Interviewer: What surface does the binder cover?

Designer: A mostly helical patch of nonpolar and positively charged side chains on a carboxymuconolactone decarboxylase-like domain-containing protein from Actinomycetes. All structures and binding effects here are computed, not measured.

Interviewer: The target sequence is: MTKAARVHLSKTFPSVYEKLAALSTEVGQVARDNGIEPLLSELVQMRASQITGCAYCLRVHTKKALALGEATERLTVLPAWREAGLYSERERAALALCEAMTLISDGHVSDEVYEAARAVFSEKEFAALSWVIVSINAFNRVAVTSRYLVDPVPAESPGPAHPGSPDNHAEAPATQPAP

The starting minibinder is: MLEEMKEIIGQMKDVEENGEDEDEMRREIDRLMDEFIDVAQELRREEGGEDEEVESYNLDAADILDKLYHIIL

Computed backbone of the complex, before any changes:
């Protein structure tokens, strides 16, 4: 299926995008330094990306989470996290905050959500986590507005081969997706 | 297993440092990351997942992907 090209926000004004990327790097460092474990950061970024429908963000954060040891089931059940016993009280508080901040115009961050998060997260942890959520929401908007597509990755070879490992390192002719 | 993870990390760093075309970089890092995930998951099954060196490689891979994510988005 061919869709009309859109303005690519990151390529049109790369200096603006570079400042957003620099912000994201700092946000990640602050989170690690202030008690937000990497898997929790990935979990909220996945949830925000599911809500906003950012396919590129979903691919990236799935790969990061799996590399960090996340379970596939926890990612596929995530949209229904309230119904599942797969998430800790800390994770549930973070997810509630993430949903409220992502759907900000649909009820804001209520006192109930805020207080539930503060019961689990210290002042610094809460602020760091909130910045992770702000950051991913910004990237979601850049990607969705630009309509950045997610192309197929080569299928896993038969047998005990590594997934996504083509026959050579050159991507252009052998594995290039055809529009 | 650990040597495979180290080799893949090296290749990911090479893409980050020496890549010139964003679409080619994206495709290569996506492929390498899938390969890394497979090896990391296999190693976790064999060793229980509490190895400090394995965790360090996992963090390195995630960091490289994040940097390249910012480049190609």
């Amino acid at each position: 299926m061919t869709k009309a090209a859109r303005v690519h926000l990151s390529k049109t004004f790369p200096s603006v995008y570079e400042k957003l990327a620099a912000l994201s790097t700092e946000v990640g460092q602050v989170a690690r330094d202030n008690g937000i474990e990497p898997l929790l950061s990935e979990l909220v970024q996945m949830r925000a990306s599911q809500i906003t429908g950012c396919a590129y963000c979903l691919r990236v954060h799935t790969k990061k989470a799996l590399a960090l040891g996340e379970a596939t089931e926890r990612l596929t059940v995530l949209p229904a996290w309230r119904e599942a016993g797969l998430y800790s009280e800390r994770e549930r508080a973070a997810l509630a905050l993430c949903e409220a901040m992502t759907l900000i115009s649909d009820g804001h961050v209520s006192d109930e959500v805020y207080e539930a998060a503060r019961a689990v997260f210290s002042e610094k942890e809460f602020a760091a986590l909130s910045w992770v959520i702000v950051s991913i929401n910004a990237f979601n908007r850049v990607a969705v507005t630009s309509r950045y597509l997610v192309d197929p990755v080569p299928a896993e070879s038969p047998g005990p081969a590594h997934p996504g490992s083509p026959d050579n390192h050159a991507e252009a002719p052998a594995t290039q997706p055809a529009p | 297993m650990l040597e495979e993870m180290k080799e893949i990390i090296g290749q990911m760093k090479d893409v980050e440092e020496n890549g010139e075309d964003e679409d080619e970089m994206r495709r290569e890092i996506d492929r390498l990351m899938d390969e890394f995930i497979d090896v990391a998951q296999e190693l976790r099954r064999e060793e229980g997942g509490e190895d400090e060196e394995v965790e360090s490689y996992n963090l390195d891979a995630a960091d490289i992907l994040d940097k390249l994510y910012h480049i190609i988005l």

What happens on mutating the binder's histidine 70 to leucine and leucine 73 to methionine?

Designer: Computed binding goes up, making this the baseline for further mutations. Leu70 still rests against target Ala21 and Phe139 and adds a backbone hydrogen bond to Tyr17. Met73 keeps leucine's contacts and also reaches target Phe139, Val142 and Ala143. Fuller nonpolar packing may help, though neither mutation is isolated.

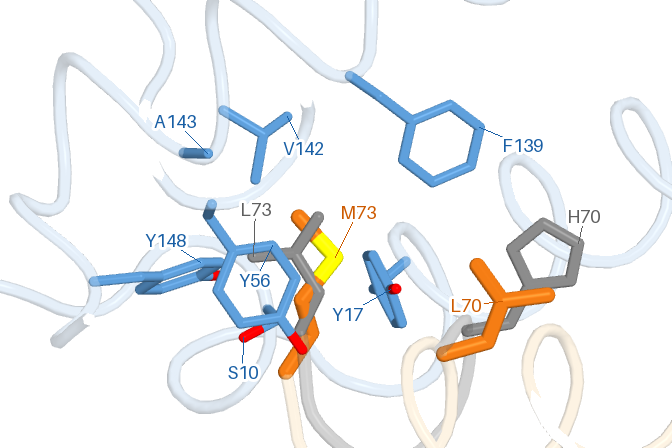
Leucine 73 to methionine and histidine 70 to leucine (old gray, new orange), with target Tyr17, Phe139 and Val142 (blue). In every panel, a dashed line is a polar contact in that particular model; the description keeps to bonds found in a majority of the models.

Interviewer: And glutamate 50 to asparagine with leucine 59 to glutamate?

Designer: Computed binding is about level, so the baseline stays. Position 50 has no lasting contact either way. Glu59 gives up most of leucine's contact with target Pro38 and Leu68, which apparently matters little.

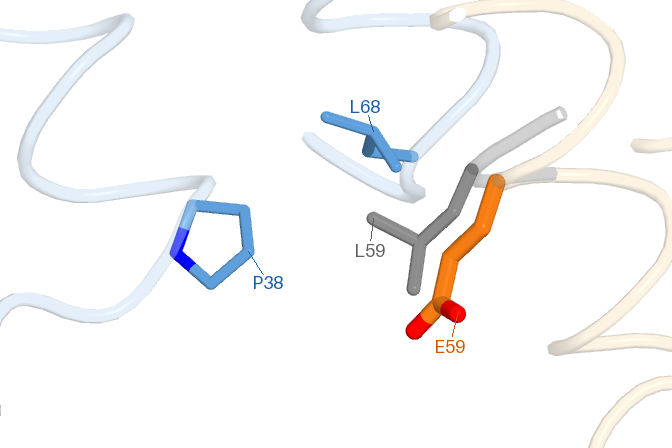
Leucine 59 to glutamate, with target Pro38 and Leu68.

Interviewer: What about glutamate 53 to aspartate and tyrosine 69 to lysine?

Designer: That design is predicted to bind more weakly and is dropped. Tyr69 lies against target Tyr56 and Val60, whereas lysine only grazes Tyr17, and the binder shifts. With position 53 off the interface, the lost ring is the likelier cause.

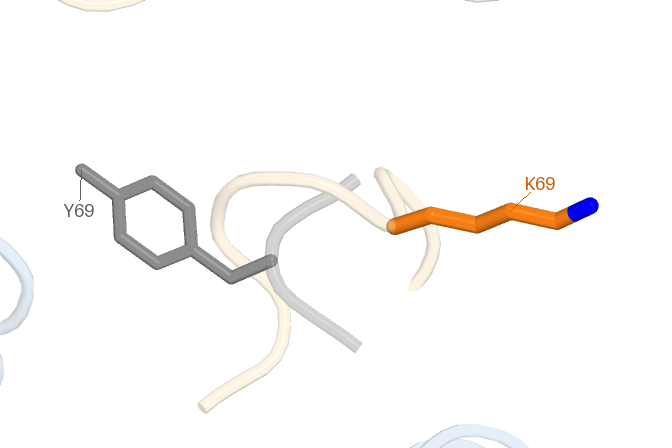
Tyrosine 69 to lysine, with the old binder overlaid on the new pose.

Interviewer: Leucine 65 to tyrosine?

Designer: It is predicted to bind much more tightly and becomes the baseline. Leucine hardly reaches target Val60, Lys63 and Lys64, but tyrosine settles against all three as the binder repositions. Lysine has a long hydrocarbon stem beneath its charge, which probably suits the broad ring.

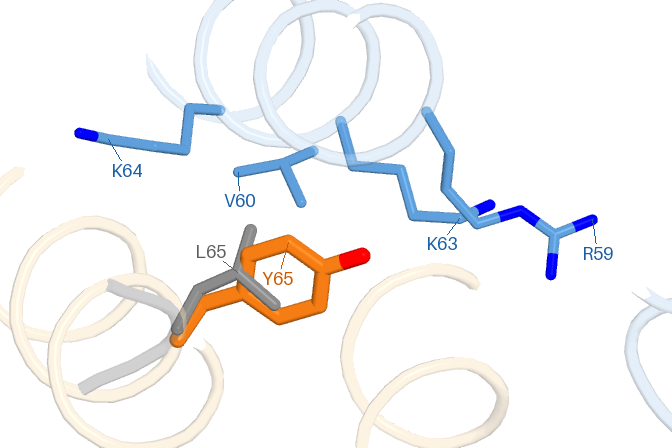
Leucine 65 to tyrosine, with target Val60, Lys63 and Lys64.

Interviewer: How about methionine 33 to leucine with tyrosine 69 to leucine?

Designer: Computed binding goes down sharply, so neither stays. Leu33 retains target Lys63 and Ala67, while Leu69 keeps Val60 but loses Tyr56. The binder moves, and its Asn58 loses a hydrogen bond to target Ala67. The missing ring is again a suspect.

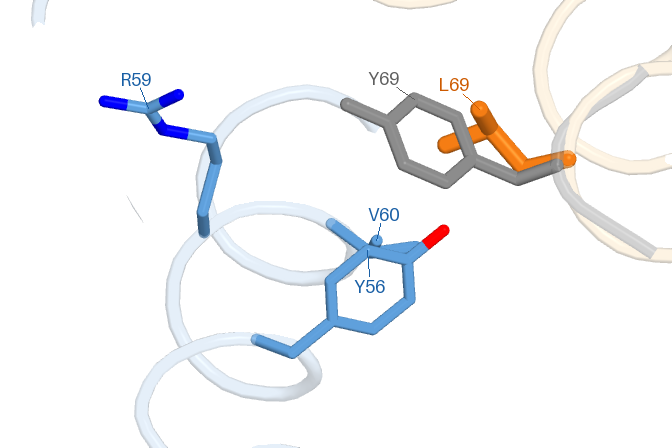
Tyrosine 69 to leucine, with target Tyr56 and Val60.

Interviewer: What does alanine 62 to tyrosine do?

Designer: It is computed to be strongly unfavorable, so alanine remains. Tyrosine keeps target Lys64 and Leu68 and adds a hydrogen bond to Glu42, but binder Arg44, Leu59 and Ile72 lose contacts. Its bulk may keep the helices from seating closely.

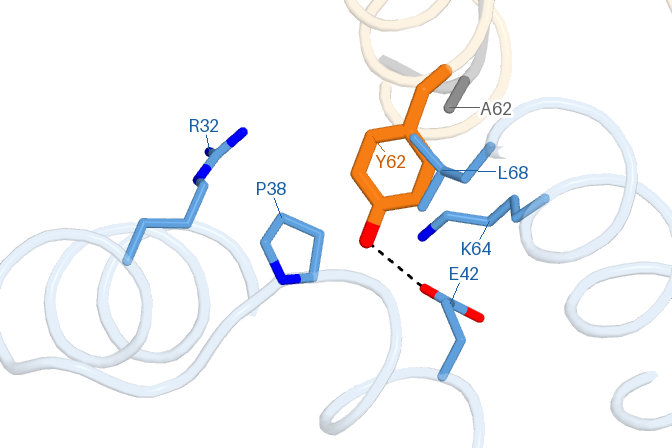
Alanine 62 to tyrosine, with target Glu42, Lys64 and Leu68.

Interviewer: Consider glutamate 28 to aspartate, aspartate 30 to histidine, glutamine 41 to methionine and leucine 70 to phenylalanine.

Designer: This design is predicted to bind far more weakly and is set aside. His30 loses the salt bridge to target Arg59. Phe70 adds target Ser24, but binder Met73 lets go of Ser10 and Phe139. Either disruption could matter, while positions 28 and 41 had little contact to lose.

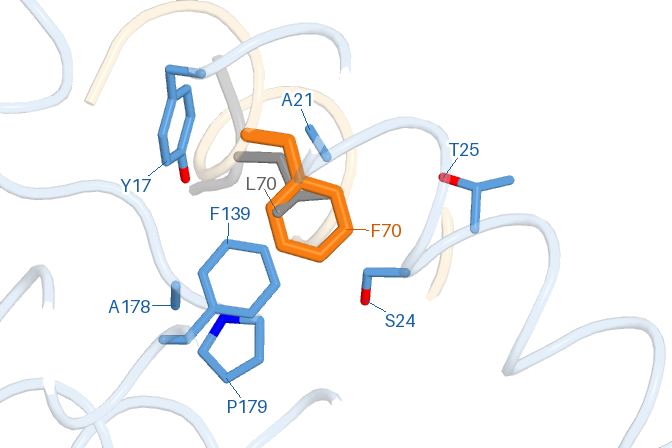
Leucine 70 to phenylalanine, with target Ala21, Ser24 and Phe139.

Interviewer: And aspartate 30 to glutamine, arginine 44 to leucine, alanine 62 to tryptophan and methionine 73 to asparagine?

Designer: Computed binding goes down steeply, and the baseline stands. The binder cannot be placed reliably, so no new contacts explain it. Lost charge at 30, bulk at 62 and polarity at 73 are all possible causes.

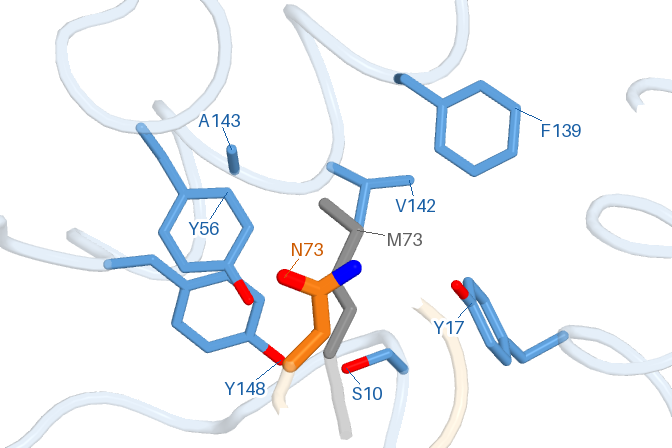
Methionine 73 to asparagine, overlaid on the earlier pose, with target Tyr17, Tyr56 and Phe139.

Interviewer: What of arginine 26 to glutamine, asparagine 58 to serine, leucine 59 to glutamate and leucine 68 to valine?

Designer: Together they are computed to be favorable, and all enter the baseline. Ser58 preserves the hydrogen bond to target Ala67's backbone, and binder Arg44 gains one there. Gln26 and Glu59 only brush the target, and Val68 makes no stable contact. These small changes don't clearly explain the gain.

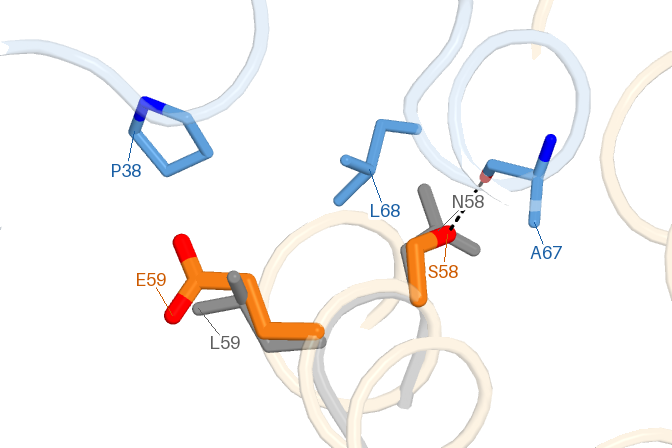
Asparagine 58 to serine and leucine 59 to glutamate, with target Pro38, Ala67 and Leu68.

Interviewer: Arginine 44 to threonine with isoleucine 72 to methionine?

Designer: The pair is computed to be unfavorable and is not kept. Met72 retains the backbone hydrogen bond to target Lys11. Threonine, probably too short, loses arginine's hold on target Ala67 and Gly69.

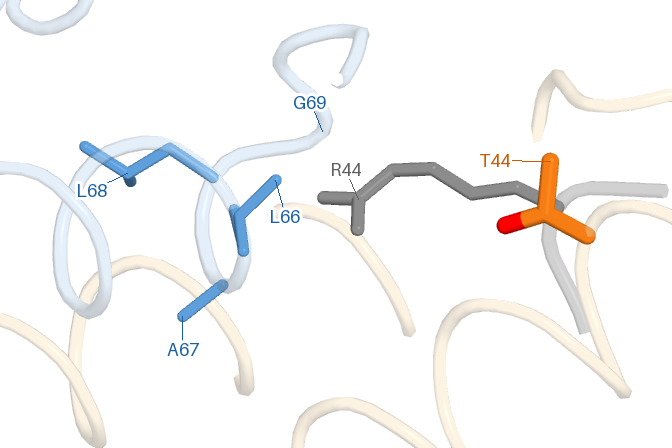
Arginine 44 to threonine, with target Ala67 and Gly69.

Interviewer: How do aspartate 34 to phenylalanine and leucine 70 to aspartate fare?

Designer: Computed binding goes down a long way, so both are discarded. Phe34 forfeits the salt bridge to target Lys63. Asp70 hydrogen bonds to target Tyr17 but leaves Ala21 and Phe139, nonpolar neighbors likely ill suited to a carboxylate. The binder shifts, also losing its bridge to target Arg59.

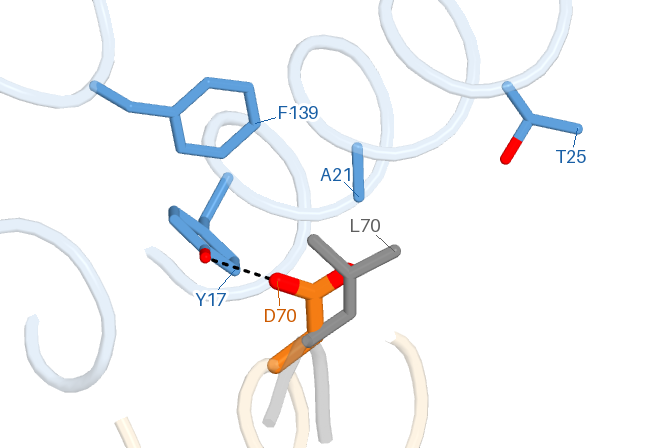
Leucine 70 to aspartate, with target Tyr17, Ala21 and Phe139.

Interviewer: And tyrosine 65 to glutamate?

Designer: The design is predicted to bind more weakly, so tyrosine stays. Glutamate merely skims target Val60, Lys63 and Lys64, forming no salt bridge. This spot seems to reward packing over opposite charge.

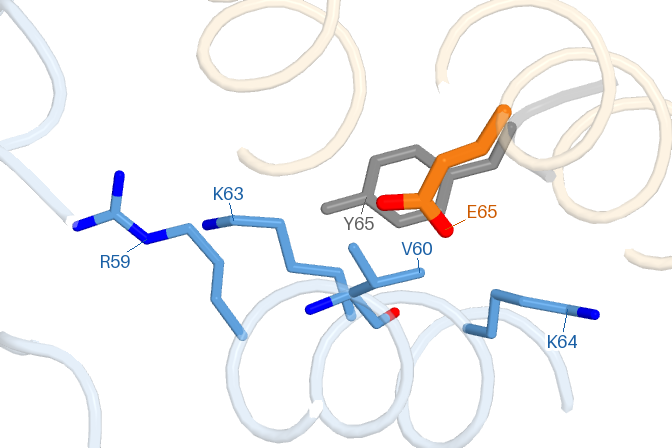
Tyrosine 65 to glutamate, with target Val60, Lys63 and Lys64.

Interviewer: Glutamate 28 to glycine with tyrosine 65 to aspartate?

Designer: That is computed to be very unfavorable and is dropped. Of tyrosine's target partners, Asp65 keeps only Lys64, and binder Asp30 switches its bridge from Arg59 to Lys63 as the pose changes. Glycine might also loosen the binder's second helix.

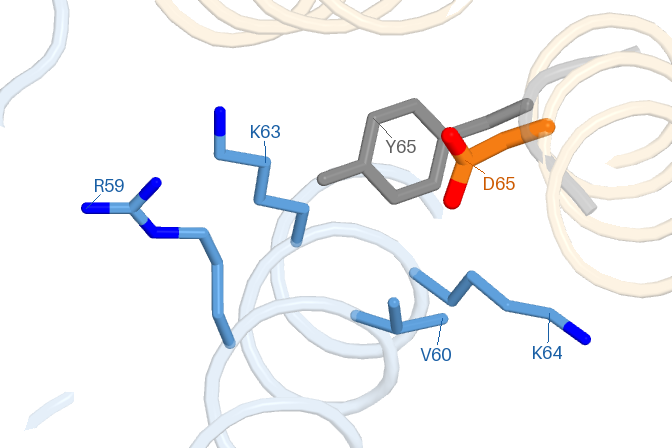
Tyrosine 65 to aspartate, with target Arg59, Val60, Lys63 and Lys64.

Interviewer: What about glutamate 59 to threonine, tyrosine 69 to phenylalanine, leucine 70 to lysine and methionine 73 to phenylalanine?

Designer: Computed binding is essentially unchanged, and the baseline holds. Thr59 stays peripheral, Phe69 trades target Tyr56 for Phe139, and Phe73 keeps methionine's partners. Lys70 exchanges nonpolar packing for hydrogen bonds to target Ser24 and Thr25. Gains and losses may cancel.

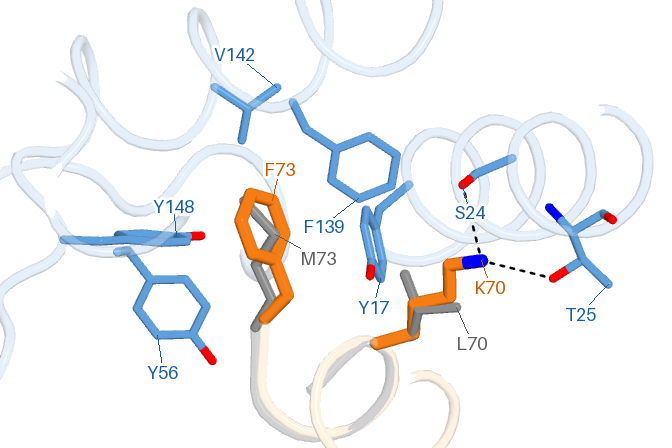
Methionine 73 to phenylalanine and leucine 70 to lysine, with target Tyr17, Ser24, Thr25 and Phe139.

Interviewer: Take glutamate 22 to leucine, arginine 27 to glutamate, phenylalanine 36 to methionine and aspartate 66 to lysine.

Designer: Computed binding goes down, and none carries forward. Glu27 still meets target Pro154, but the salt bridges from 22 to target Lys11 and from 66 to Lys64 vanish, and Met36 leaves Ala67. Lys66's new hydrogen bonds to target Ser24 apparently don't compensate.

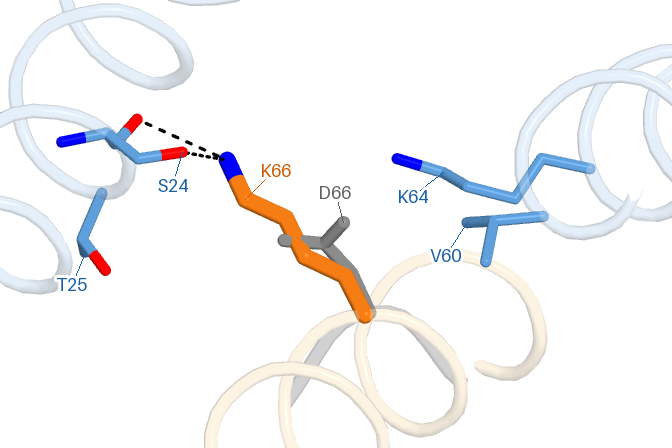
Aspartate 66 to lysine, with target Ser24 and Lys64.

Interviewer: And arginine 31 to tyrosine, alanine 62 to proline, leucine 70 to phenylalanine and methionine 73 to leucine?

Designer: This design is predicted to bind much more weakly and is left behind. Its placement is too uncertain to read contacts from. Proline may disrupt the binder's third helix where alanine meets target Lys64 and Leu68, but the other mutations could contribute.

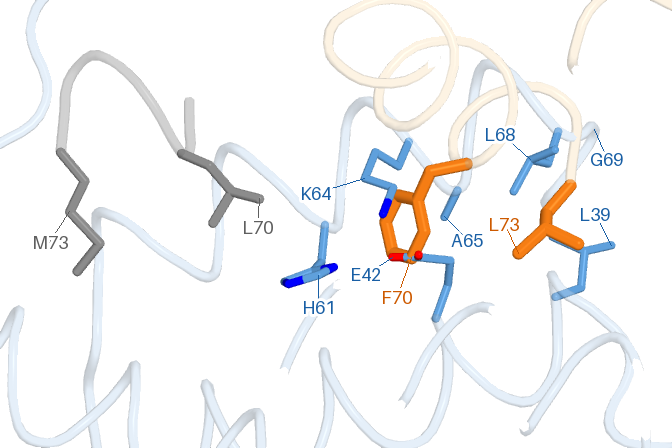
Methionine 73 to leucine and leucine 70 to phenylalanine, overlaid on the earlier pose, with target Glu42, Lys64 and Leu68.

Interviewer: Which design comes out best?

Designer: The one carrying Gln26, Ser58, Glu59, Tyr65, Val68, Leu70 and Met73. It is predicted to bind far more tightly than the start, with a confidently modelled interface.

Its sequence is: MLEEMKEIIGQMKDVEENGEDEDEMQREIDRLMDEFIDVAQELRREEGGEDEEVESYSEDAADIYDKVYLIIM

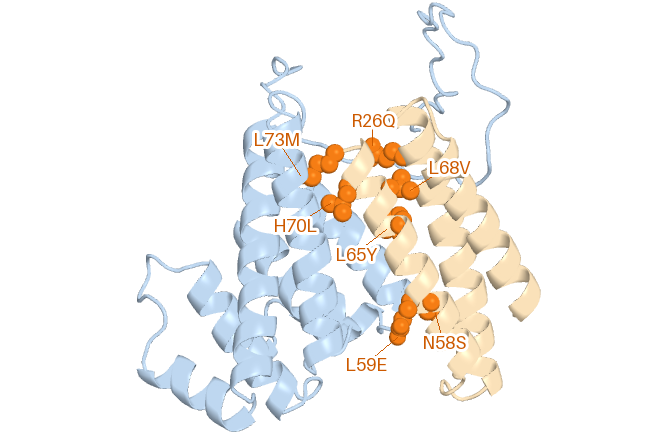
The final complex, with the target pale blue, the binder pale orange and side chains differing from the start as orange spheres.

Interviewer: So what does this target want from a binder?

Designer: The predictions favor tyrosine at binder position 65, across target Val60, Lys63 and Lys64, and small alanine at 62. Single mutations support both. Combined mutations suggest an aromatic ring at 69, a large nonpolar side chain at 73 among target Tyr17, Tyr56, Phe139 and Tyr148, and leucine at 70, though lysine there is tolerated in one combination.

Around that core, they favor acidic residues at binder positions 22, 30, 34 and 66, facing target Lys11, Arg59, Lys63 and Lys64 respectively, and arginine at 44 reaching target Ala67. Binder Met33, Phe36 and Ile37 supply further nonpolar contact. They argue against acids at 65 and bulk at 62 and, less certainly, against proline at 62, aspartate or phenylalanine at 70, losing the ring at 69 and breaking those salt bridges.